# Fitting a minibinder to a hemerythrin-like domain

How does a small protein grip a helical surface where acidic, basic and hydrophobic groups lie side by side? Covering hydrophobic groups is generally favorable, but stripping water from a charged group is costly unless a partner takes its place. This site on a hemerythrin-like domain-containing protein from Actinomycetes poses that problem to a 90-residue minibinder.

Target sequence: MCEYCGCQAVTAIDELTREHDTVVNMIGEVRAAHAAGDVAGMAAVARRIAAVLGPHTAVEEHGLFPLLAGDFPEQIAALEDEHRRIEAVLDAASGGTPADPAWPRRLLDALEVLREHILKEQDGVFPAALTTLSGDDWDAVDEVRRRQTASAAG

Starting binder sequence: SPKLKEFFKLIGKNEKKLTKIARERGEDANLADAEKVMSEDDFKEFVKGLEYVESLSGVSKYEVAKVILQVLAETGNPFFAIGAVLRILQ

Folding the sequences together gives this model.
């Protein structure tokens, strides 16, 4: 059992990274559905992406990002803005398949933003957090994750 | 590490100035260019951070500075520059 300084940091980042991998795979599924002309399939995968991203971004925005925002305020704000932009396009599919003929292109564009967003996090934000955050900081991130898990179950 | 935390904060604080000069200078961007755009106090601390990375990695402070500037020129993002420094340390 690792309950000391680095283990919670590794666990938290590992969980966020696994969620990123799941989303990246689903971005591929959306692209395949688009190539097949299957807009209903695109919408179904968009809802699955949203289901992963909801809890994921909550851990980032309520746990990780506040701990970095003091030192990187503009960069954290930009990441949060990207969350809102991506969520808006995904939310259009929450009630089924959007009728707007522009939506499939908007989804593909939003998913390109999401892919670059994931790269910024994995190649920059997560390594910076692993270097700069304290054990108490990682306890706070873990508490947000626990609340997210409890809320989903409840 | 407190020294790395302070160094990364300086990269973040100065990213717009460093990105601008790095894009203007292209592949020739170097530590002297950073000196031109950073305050004296920030530059002094930036050099201390570069020297700390050199002491841990064996990569000269001049090469570390060029990596930071090149990554900022390419991405405009201090988190990618921080990631590059951490890869030098690994």
């Amino acid at each position: 059992m690792c309950e000391y300084c680095g283990c919670q940091a590794v666990t938290a980042i590992d969980e966020l990274t696994r969620e990123h991998d799941t989303v990246v795979n689903m971005i591929g599924e959306v692209r395949a559905a688009h190539a097949a002309g299957d807009v209903a399939g695109m919408a179904a995968v968009a809802r699955r992406i949203a289901a992963v991203l909801g809890p994921h971004t909550a851990v980032e925005e309520h746990g990780l990002f506040p701990l970095l925002a003091g030192d990187f305020p503009e960069q954290i704000a930009a990441l949060e803005d990207e969350h809102r932009r991506i969520e808006a396009v995904l939310d259009a599919a929450s009630g089924g398949t959007p009728a707007d003929p522009a939506w499939p292109r908007r989804l593909l564009d939003a998913l390109e933003v999401l892919r670059e967003h994931i790269l910024k996090e994995q190649d920059g934000v997560f390594p910076a957090a692993l270097t700069t955050l304290s054990g108490d900081d990682w306890d706070a991130v873990d508490e947000v994750r626990r609340r997210q898990t409890a809320s989903a179950a409840g | 590490s407190p020294k790395l935390k302070e160094f990364f904060k300086l990269i973040g604080k100065n990213e717009k100035k460093l990105t601008k000069i790095a894009r203007e200078r292209g592949e020739d961007a170097n530590l002297a260019d950073a000196e031109k755009v950073m305050s004296e106090d920030d530059f002094k601390e930036f050099v201390k951070g570069l020297e700390y990375v050199e002491s841990l990695s064996g990569v000269s402070k001049y090469e570390v500075a060029k990596v930071i500037l090149q990554v900022l020129a390419e991405t405009g993002n201090p988190f990618f520059a921080i990631g590059a420094v951490l890869r030098i340390l690994q």

Every structure and outcome here is a model's prediction, and none comes from experiment. Each trial makes one or more swaps in the best design so far and is compared with it.

## Helix 1 and its neighbors on the target

Trial 1 makes the swap F8R. The binder's Phe8, in helix 1, rests against the target's Thr131. Is predicted binding impaired by F8R?

Result: Yes, it is predicted to be severely impaired, and the swap is dropped. No reliable bound arrangement emerges. A flexible, charged arginine is probably a poor substitute for a nonpolar ring here.

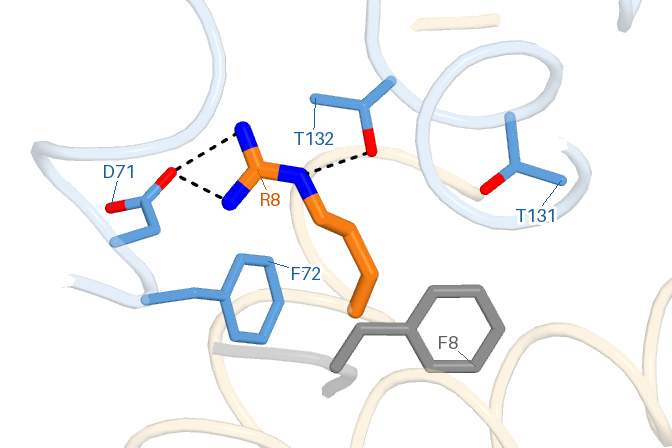
F8R, with the old side chain in gray, the new one in orange, and the target's Asp71, Phe72, Thr131 and Thr132 in blue. The close-ups each come from a single predicted structure, whose polar contacts are dashed; the discussion ignores those that don't recur across predictions.

Trial 2, E15D, shortens the binder's Glu15, which sits near another negative charge, the target's Glu74. Would this variant be expected to bind less well than the best design so far?

Result: No, comparable binding is predicted, and Glu15 stays. Asp15 gains a hydrogen bond to the target's Gln75 but remains near Glu74, so any repulsion presumably persists.

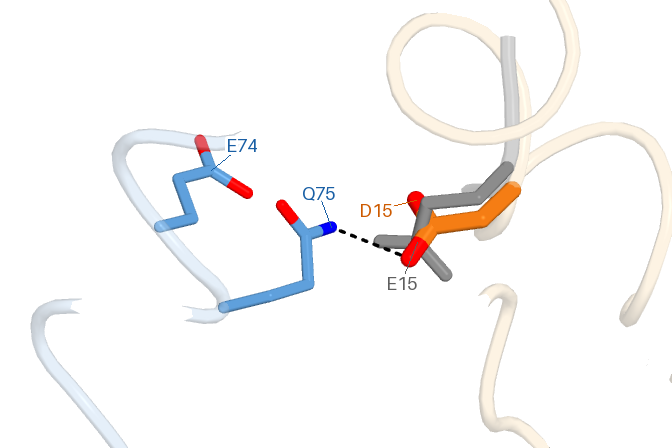
E15D beside the target's Glu74 and Gln75.

## Helix 5 and the center of the site

Trial 3 is F79N. In helix 5, the binder's Phe79 nestles among the target's Phe72, Gln75, Ile76, Gly124, Val125 and Ala128. Which is predicted to bind more strongly, the variant or the best design so far?

Result: The best design so far is predicted to bind far more strongly, and it stands. The variant cannot be placed on the target with confidence. A small polar amide likely suits this mostly hydrophobic patch poorly.

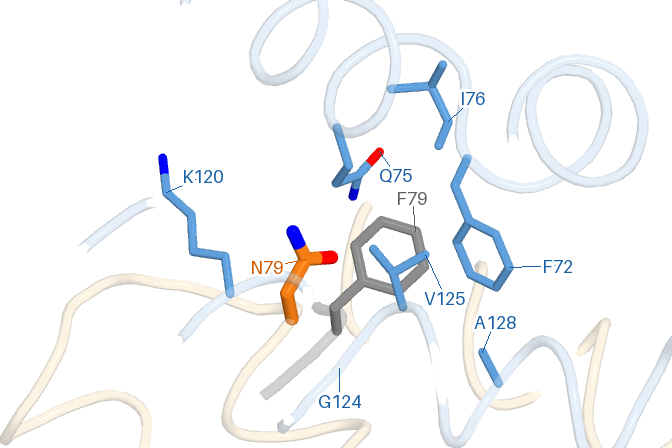
F79N among target residues including Phe72, Ile76, Val125 and Ala128.

Trial 4, F80L, changes the binder's Phe80, which lies against the target's Leu119, Lys120 and Asp123. How would you describe its impact on binding?

Result: Positive, by prediction, and F80L is carried forward. Leu80 keeps Lys120 and Asp123 but leaves Leu119. Elsewhere, the binder's Gly76 backbone hydrogen-bonds to the target's Gln75, while its Pro78 and Phe79 reach the target's Phe72 and Leu68, respectively. A smaller hydrophobic side chain may let the helix settle more comfortably.

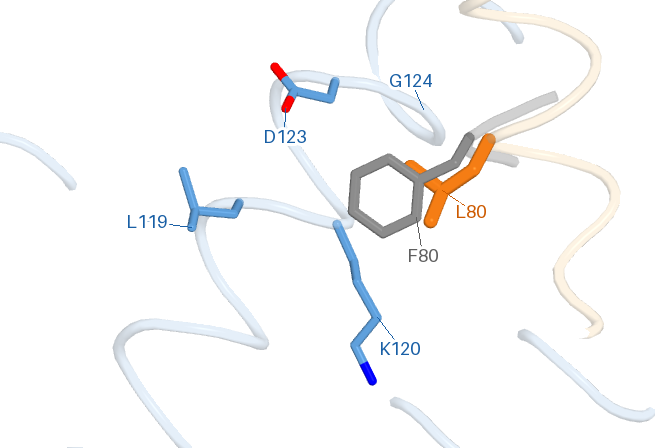
F80L with the target's Leu119, Lys120, Asp123 and Gly124.

Trial 5 is G83I. The binder's Gly83 only grazes the target's Asp123. Is modelled binding impaired by an isoleucine here?

Result: Yes, predicted binding is greatly impaired, so Gly83 stays. No dependable complex is found. A branched side chain may simply not fit where the helix passes close to the target.

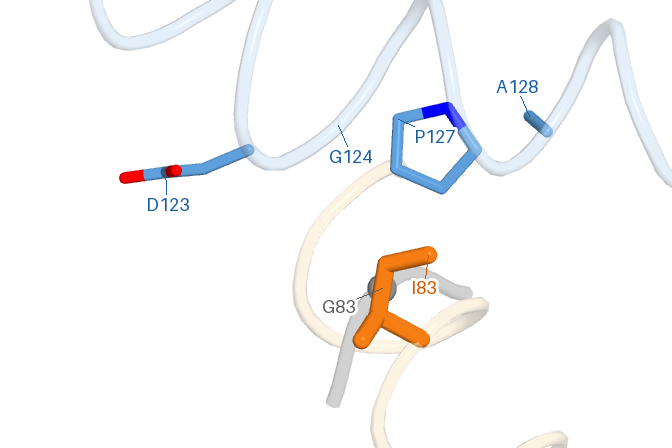
G83I facing the target's Asp123, Gly124, Pro127 and Ala128.

Trial 6, L80W, replaces the binder's Leu80, which touches the target's Lys120 and Asp123. Would this variant be expected to bind less well?

Result: Yes, much weaker binding is predicted, and Leu80 remains. Trp80 adds contact with the target's Leu119, but the binder loses its Gly76 hydrogen bond and Phe79's contact with the target's Leu68. Both aromatic residues trail leucine here, suggesting that bulk disturbs the seating of the helix.

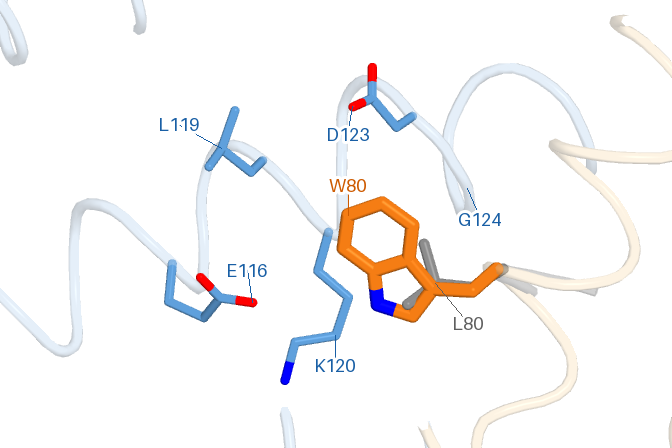
L80W near the target's Glu116, Leu119, Lys120 and Asp123.

## Where both helices meet the target

Trial 7 combines F8N and F79Q. The binder's Phe8 touches the target's Thr131, and its Phe79 fills the patch around the target's Phe72 and Val125. Which is predicted to bind more strongly, this variant or the best design so far?

Result: The best design so far, by a wide predicted margin, and neither swap is kept. The variant has no trustworthy placement. Trading rings for amides probably removes hydrophobic packing, though the two effects cannot be separated.

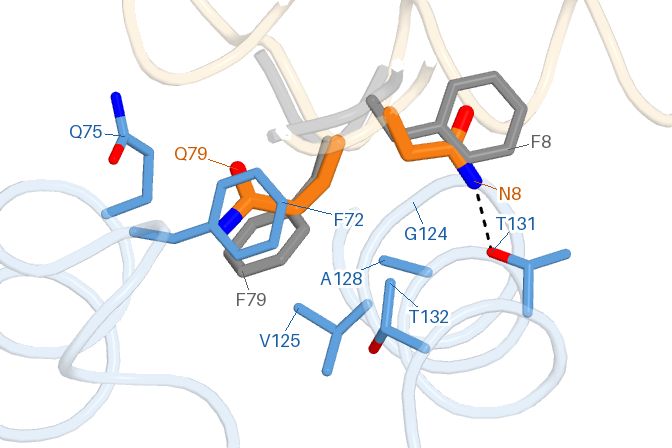
F79Q and F8N with target residues including Phe72, Val125, Thr131 and Thr132.

Trial 8, I82V, trims one carbon from the binder's Ile82, which contacts the target's Phe72 and Ala128. How would you describe its impact on binding?

Result: Negative, in the prediction, so Ile82 stays. Val82 keeps Ala128 but no longer reaches Phe72. Isoleucine's extra length seems useful for bridging the two.

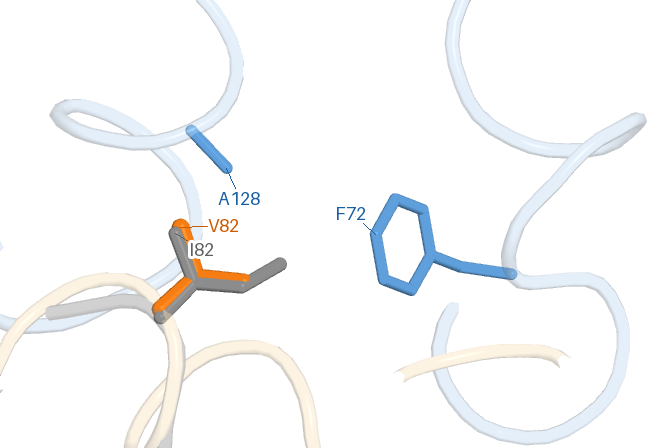
I82V with the target's Phe72 and Ala128.

Trial 9 is K5M. The binder's Lys5 leans on the target's Thr132 and hydrogen-bonds to its backbone. Is predicted binding impaired by K5M?

Result: Yes, modelled binding is impaired, and Lys5 is retained. Met5 still touches Thr132, but its side chain cannot donate the hydrogen bond, a plausible cause. The binder's Leu86 gains contact with the target's Thr131, while the extra contacts that came with F80L disappear.

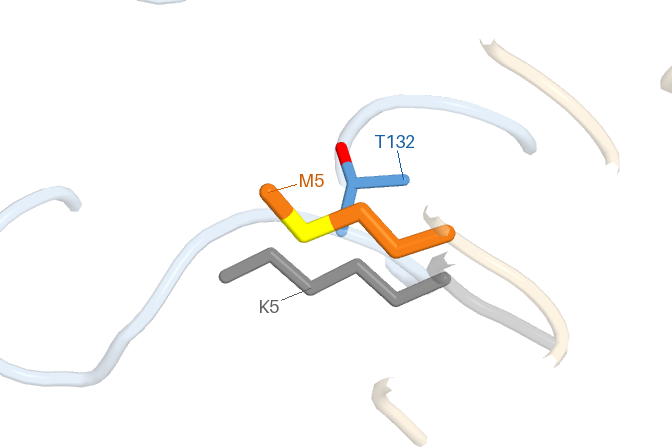
K5M beside the target's Thr132.

Trial 10 pairs G12L with F79S. The binder's Gly12 just brushes the target's Asp71 and Phe72, while its Phe79 occupies the hydrophobic patch. Is weaker binding to be expected from this pair?

Result: Yes, far weaker binding is predicted, and both swaps are dropped. No convincing bound structure appears. Serine may leave the patch uncovered and leucine may crowd the interface, but neither is tested alone.

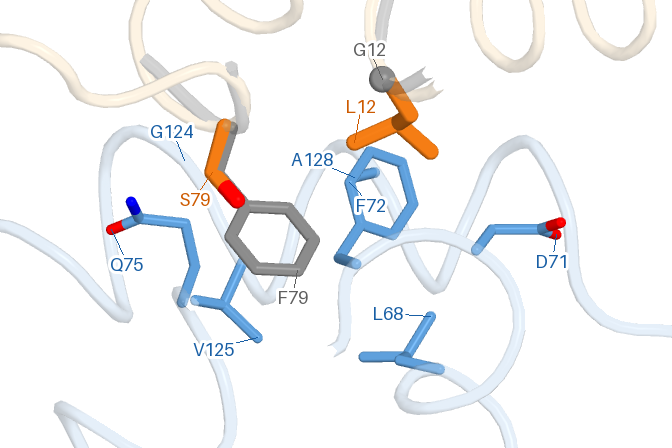
F79S and G12L, laid onto the earlier design's pose, with target residues including Asp71, Phe72 and Val125.

## The acidic edge and the adjoining patch

Trial 11, K9R, alters the binder's Lys9, which lies against the target's Asp71 and forms a salt bridge with it. Which is predicted to bind more strongly, the variant or the best design so far?

Result: The variant is predicted to be stronger, and K9R is carried forward. Arg9 touches Asp71 without a salt bridge, which the binder's Lys5 now supplies. The binder's Leu86 also meets the target's Thr131. Sharing Asp71 between two basic residues may help. The contacts that came with F80L vanish here too, so they are evidently dispensable.

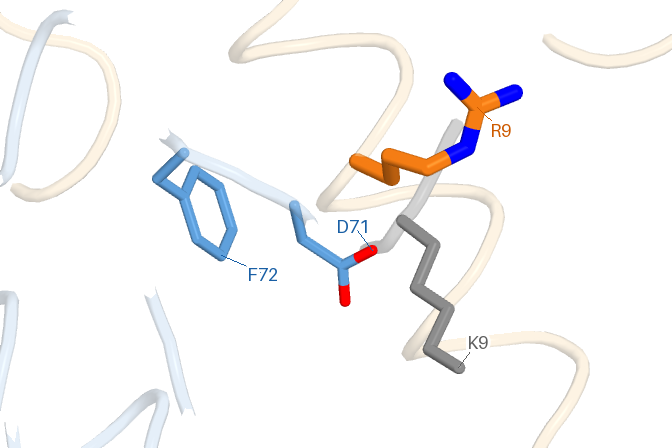
K9R next to the target's Asp71 and Phe72.

Trial 12 combines E15Y and F79L. The binder's Glu15 sits near the target's like-charged Glu74, and its Phe79 spans the patch from the target's Phe72 to Ala128. How would you describe the pair's impact on binding?

Result: Positive, as computed, and both swaps are kept. Tyr15 hydrogen-bonds to the target's Glu74 and Gln75 and rests on Gln75. Leu79 covers less, holding the target's Phe72, Gln75 and Gly124. The binder loses its Lys5 salt bridge and Phe8's contact with the target's Thr132. Hydrogen bonds may be replacing repulsion while position 79 stays hydrophobic, but neither swap can be credited alone.

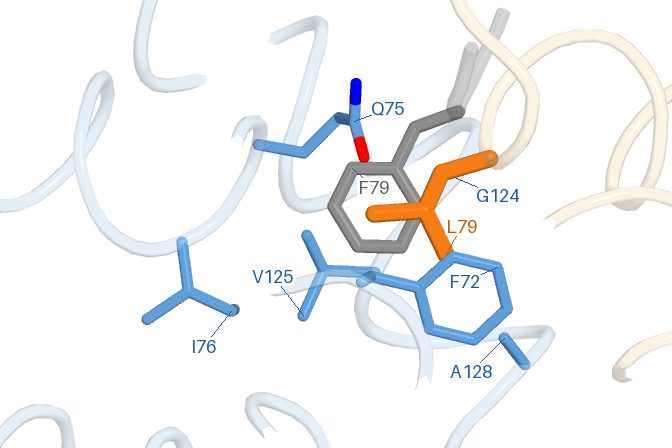
F79L among target residues including Phe72, Gln75 and Gly124.

## Along helix 5 and across to helix 1

Trial 13, L89A, shrinks the binder's Leu89, which has no lasting contact with the target. Is modelled binding impaired by L89A?

Result: No, it is predicted to be preserved, and the swap is not adopted. Ala89 also stays clear of the target, which probably explains the indifference. The binder's Phe8 regains the target's Thr132 without evident benefit.

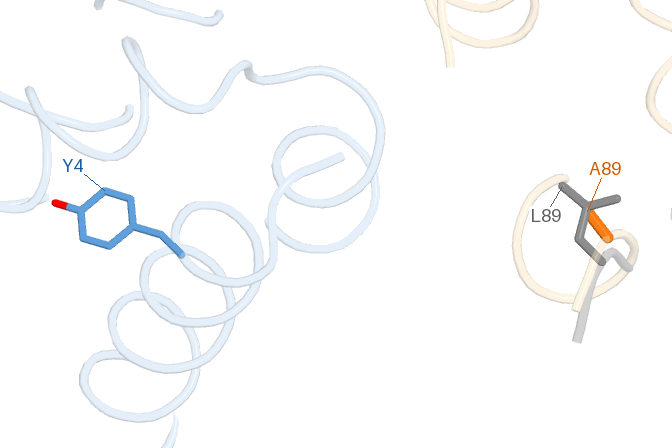
L89A shown with the target's Tyr4.

Trial 14 pairs F8Y with L80F. The binder's Phe8 contacts the target's Thr131, and its Leu80 contacts the target's Lys120 and Asp123. Would this variant be expected to bind less well?

Result: Yes, much weaker binding is predicted, and neither swap is kept. Tyr8 touches the target's Thr131 and Thr132, while Phe80 gains the target's Leu119 and loses Asp123. Trial 4 suggests that Phe80 contributes to the decline, but the effect of tyrosine's hydroxyl is unresolved.

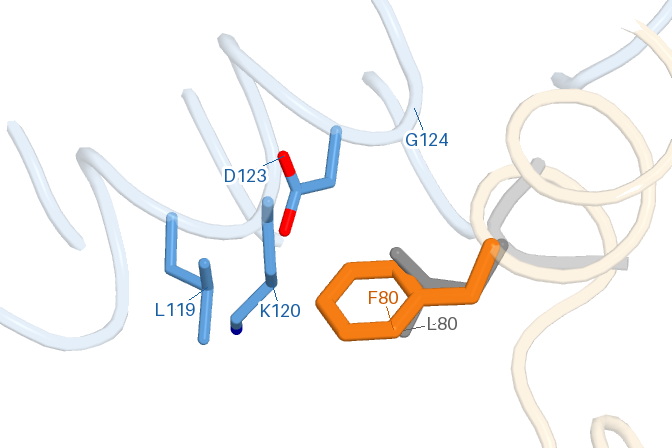
L80F with the target's Leu119, Lys120, Asp123 and Gly124.

Trial 15 is L86V. The binder's Leu86 lies against the target's Tyr4, Pro127 and Thr131. Which is predicted to bind more strongly, the variant or the best design so far?

Result: The variant appears stronger in the prediction, and L86V is carried forward. Val86 keeps Pro127 and Thr131 but leaves Tyr4, and the binder's Phe8 shifts from the target's Thr131 to Thr132. A compact side chain may fit better, though the contacts do not clearly explain the gain.

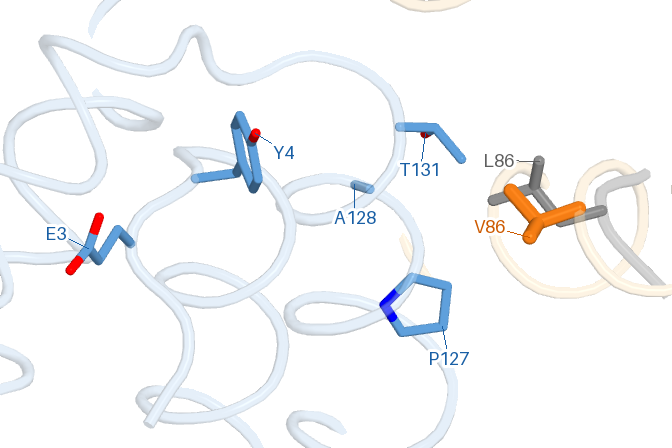
L86V near target residues including Tyr4, Pro127 and Thr131.

Trial 16, R87M, removes the charge of the binder's Arg87, which only skims the target's Asp123. How would you describe its impact on binding?

Result: Negligible, by prediction, and Arg87 stays. Met87 makes no persistent target contact, and the arginine apparently adds little despite the nearby acid.

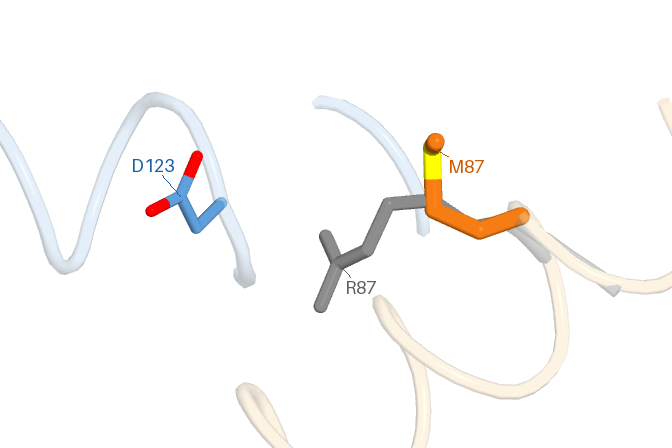
R87M shown with the target's Asp123.

## The interface as a whole

The overall best design comes from trial 15 and carries K9R, E15Y, F79L, F80L and L86V. It is predicted to bind far better than the start, with a confidently modelled interface.

Final binder sequence: SPKLKEFFRLIGKNYKKLTKIARERGEDANLADAEKVMSEDDFKEFVKGLEYVESLSGVSKYEVAKVILQVLAETGNPLLAIGAVVRILQ

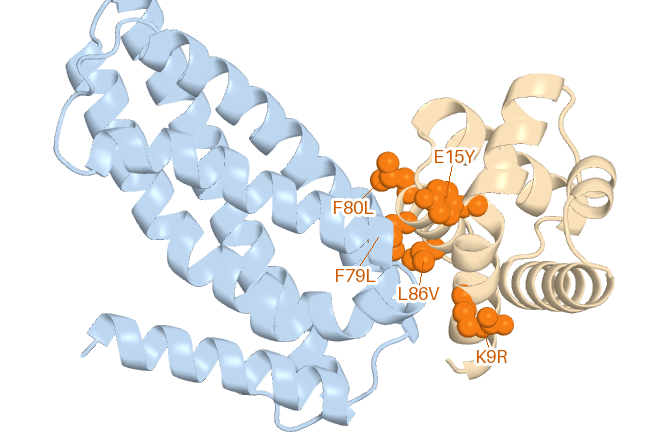
The whole final complex, with the target in pale blue, the binder in pale orange, and side chains that differ from the start as orange spheres.

So what does this target want? On the binder's helix 5, the predictions favor hydrophobic side chains of well-matched size. Leu79 and Ile82 cover the target's Phe72, Leu80 lies along its Lys120 and Asp123, and Val86 meets its Pro127 and Thr131. The predictions disfavor polar residues at binder position 79, aromatic bulk at 80, shortening 82 to valine, and replacing Gly83 with isoleucine. Positions 87 and 89 tolerate the swaps tried.

On the binder's helix 1, the predictions favor phenylalanine over a charged residue at position 8, and a hydrogen-bond donor such as lysine at 5, both near the target's Thr132. Along the acidic edge, they favor arginine at 9 against the target's Asp71. The favored design also has a neutral hydrogen-bonding tyrosine at 15, tested only together with Leu79, and keeps the binder's Lys16, never varied, in a salt bridge with the target's Glu74.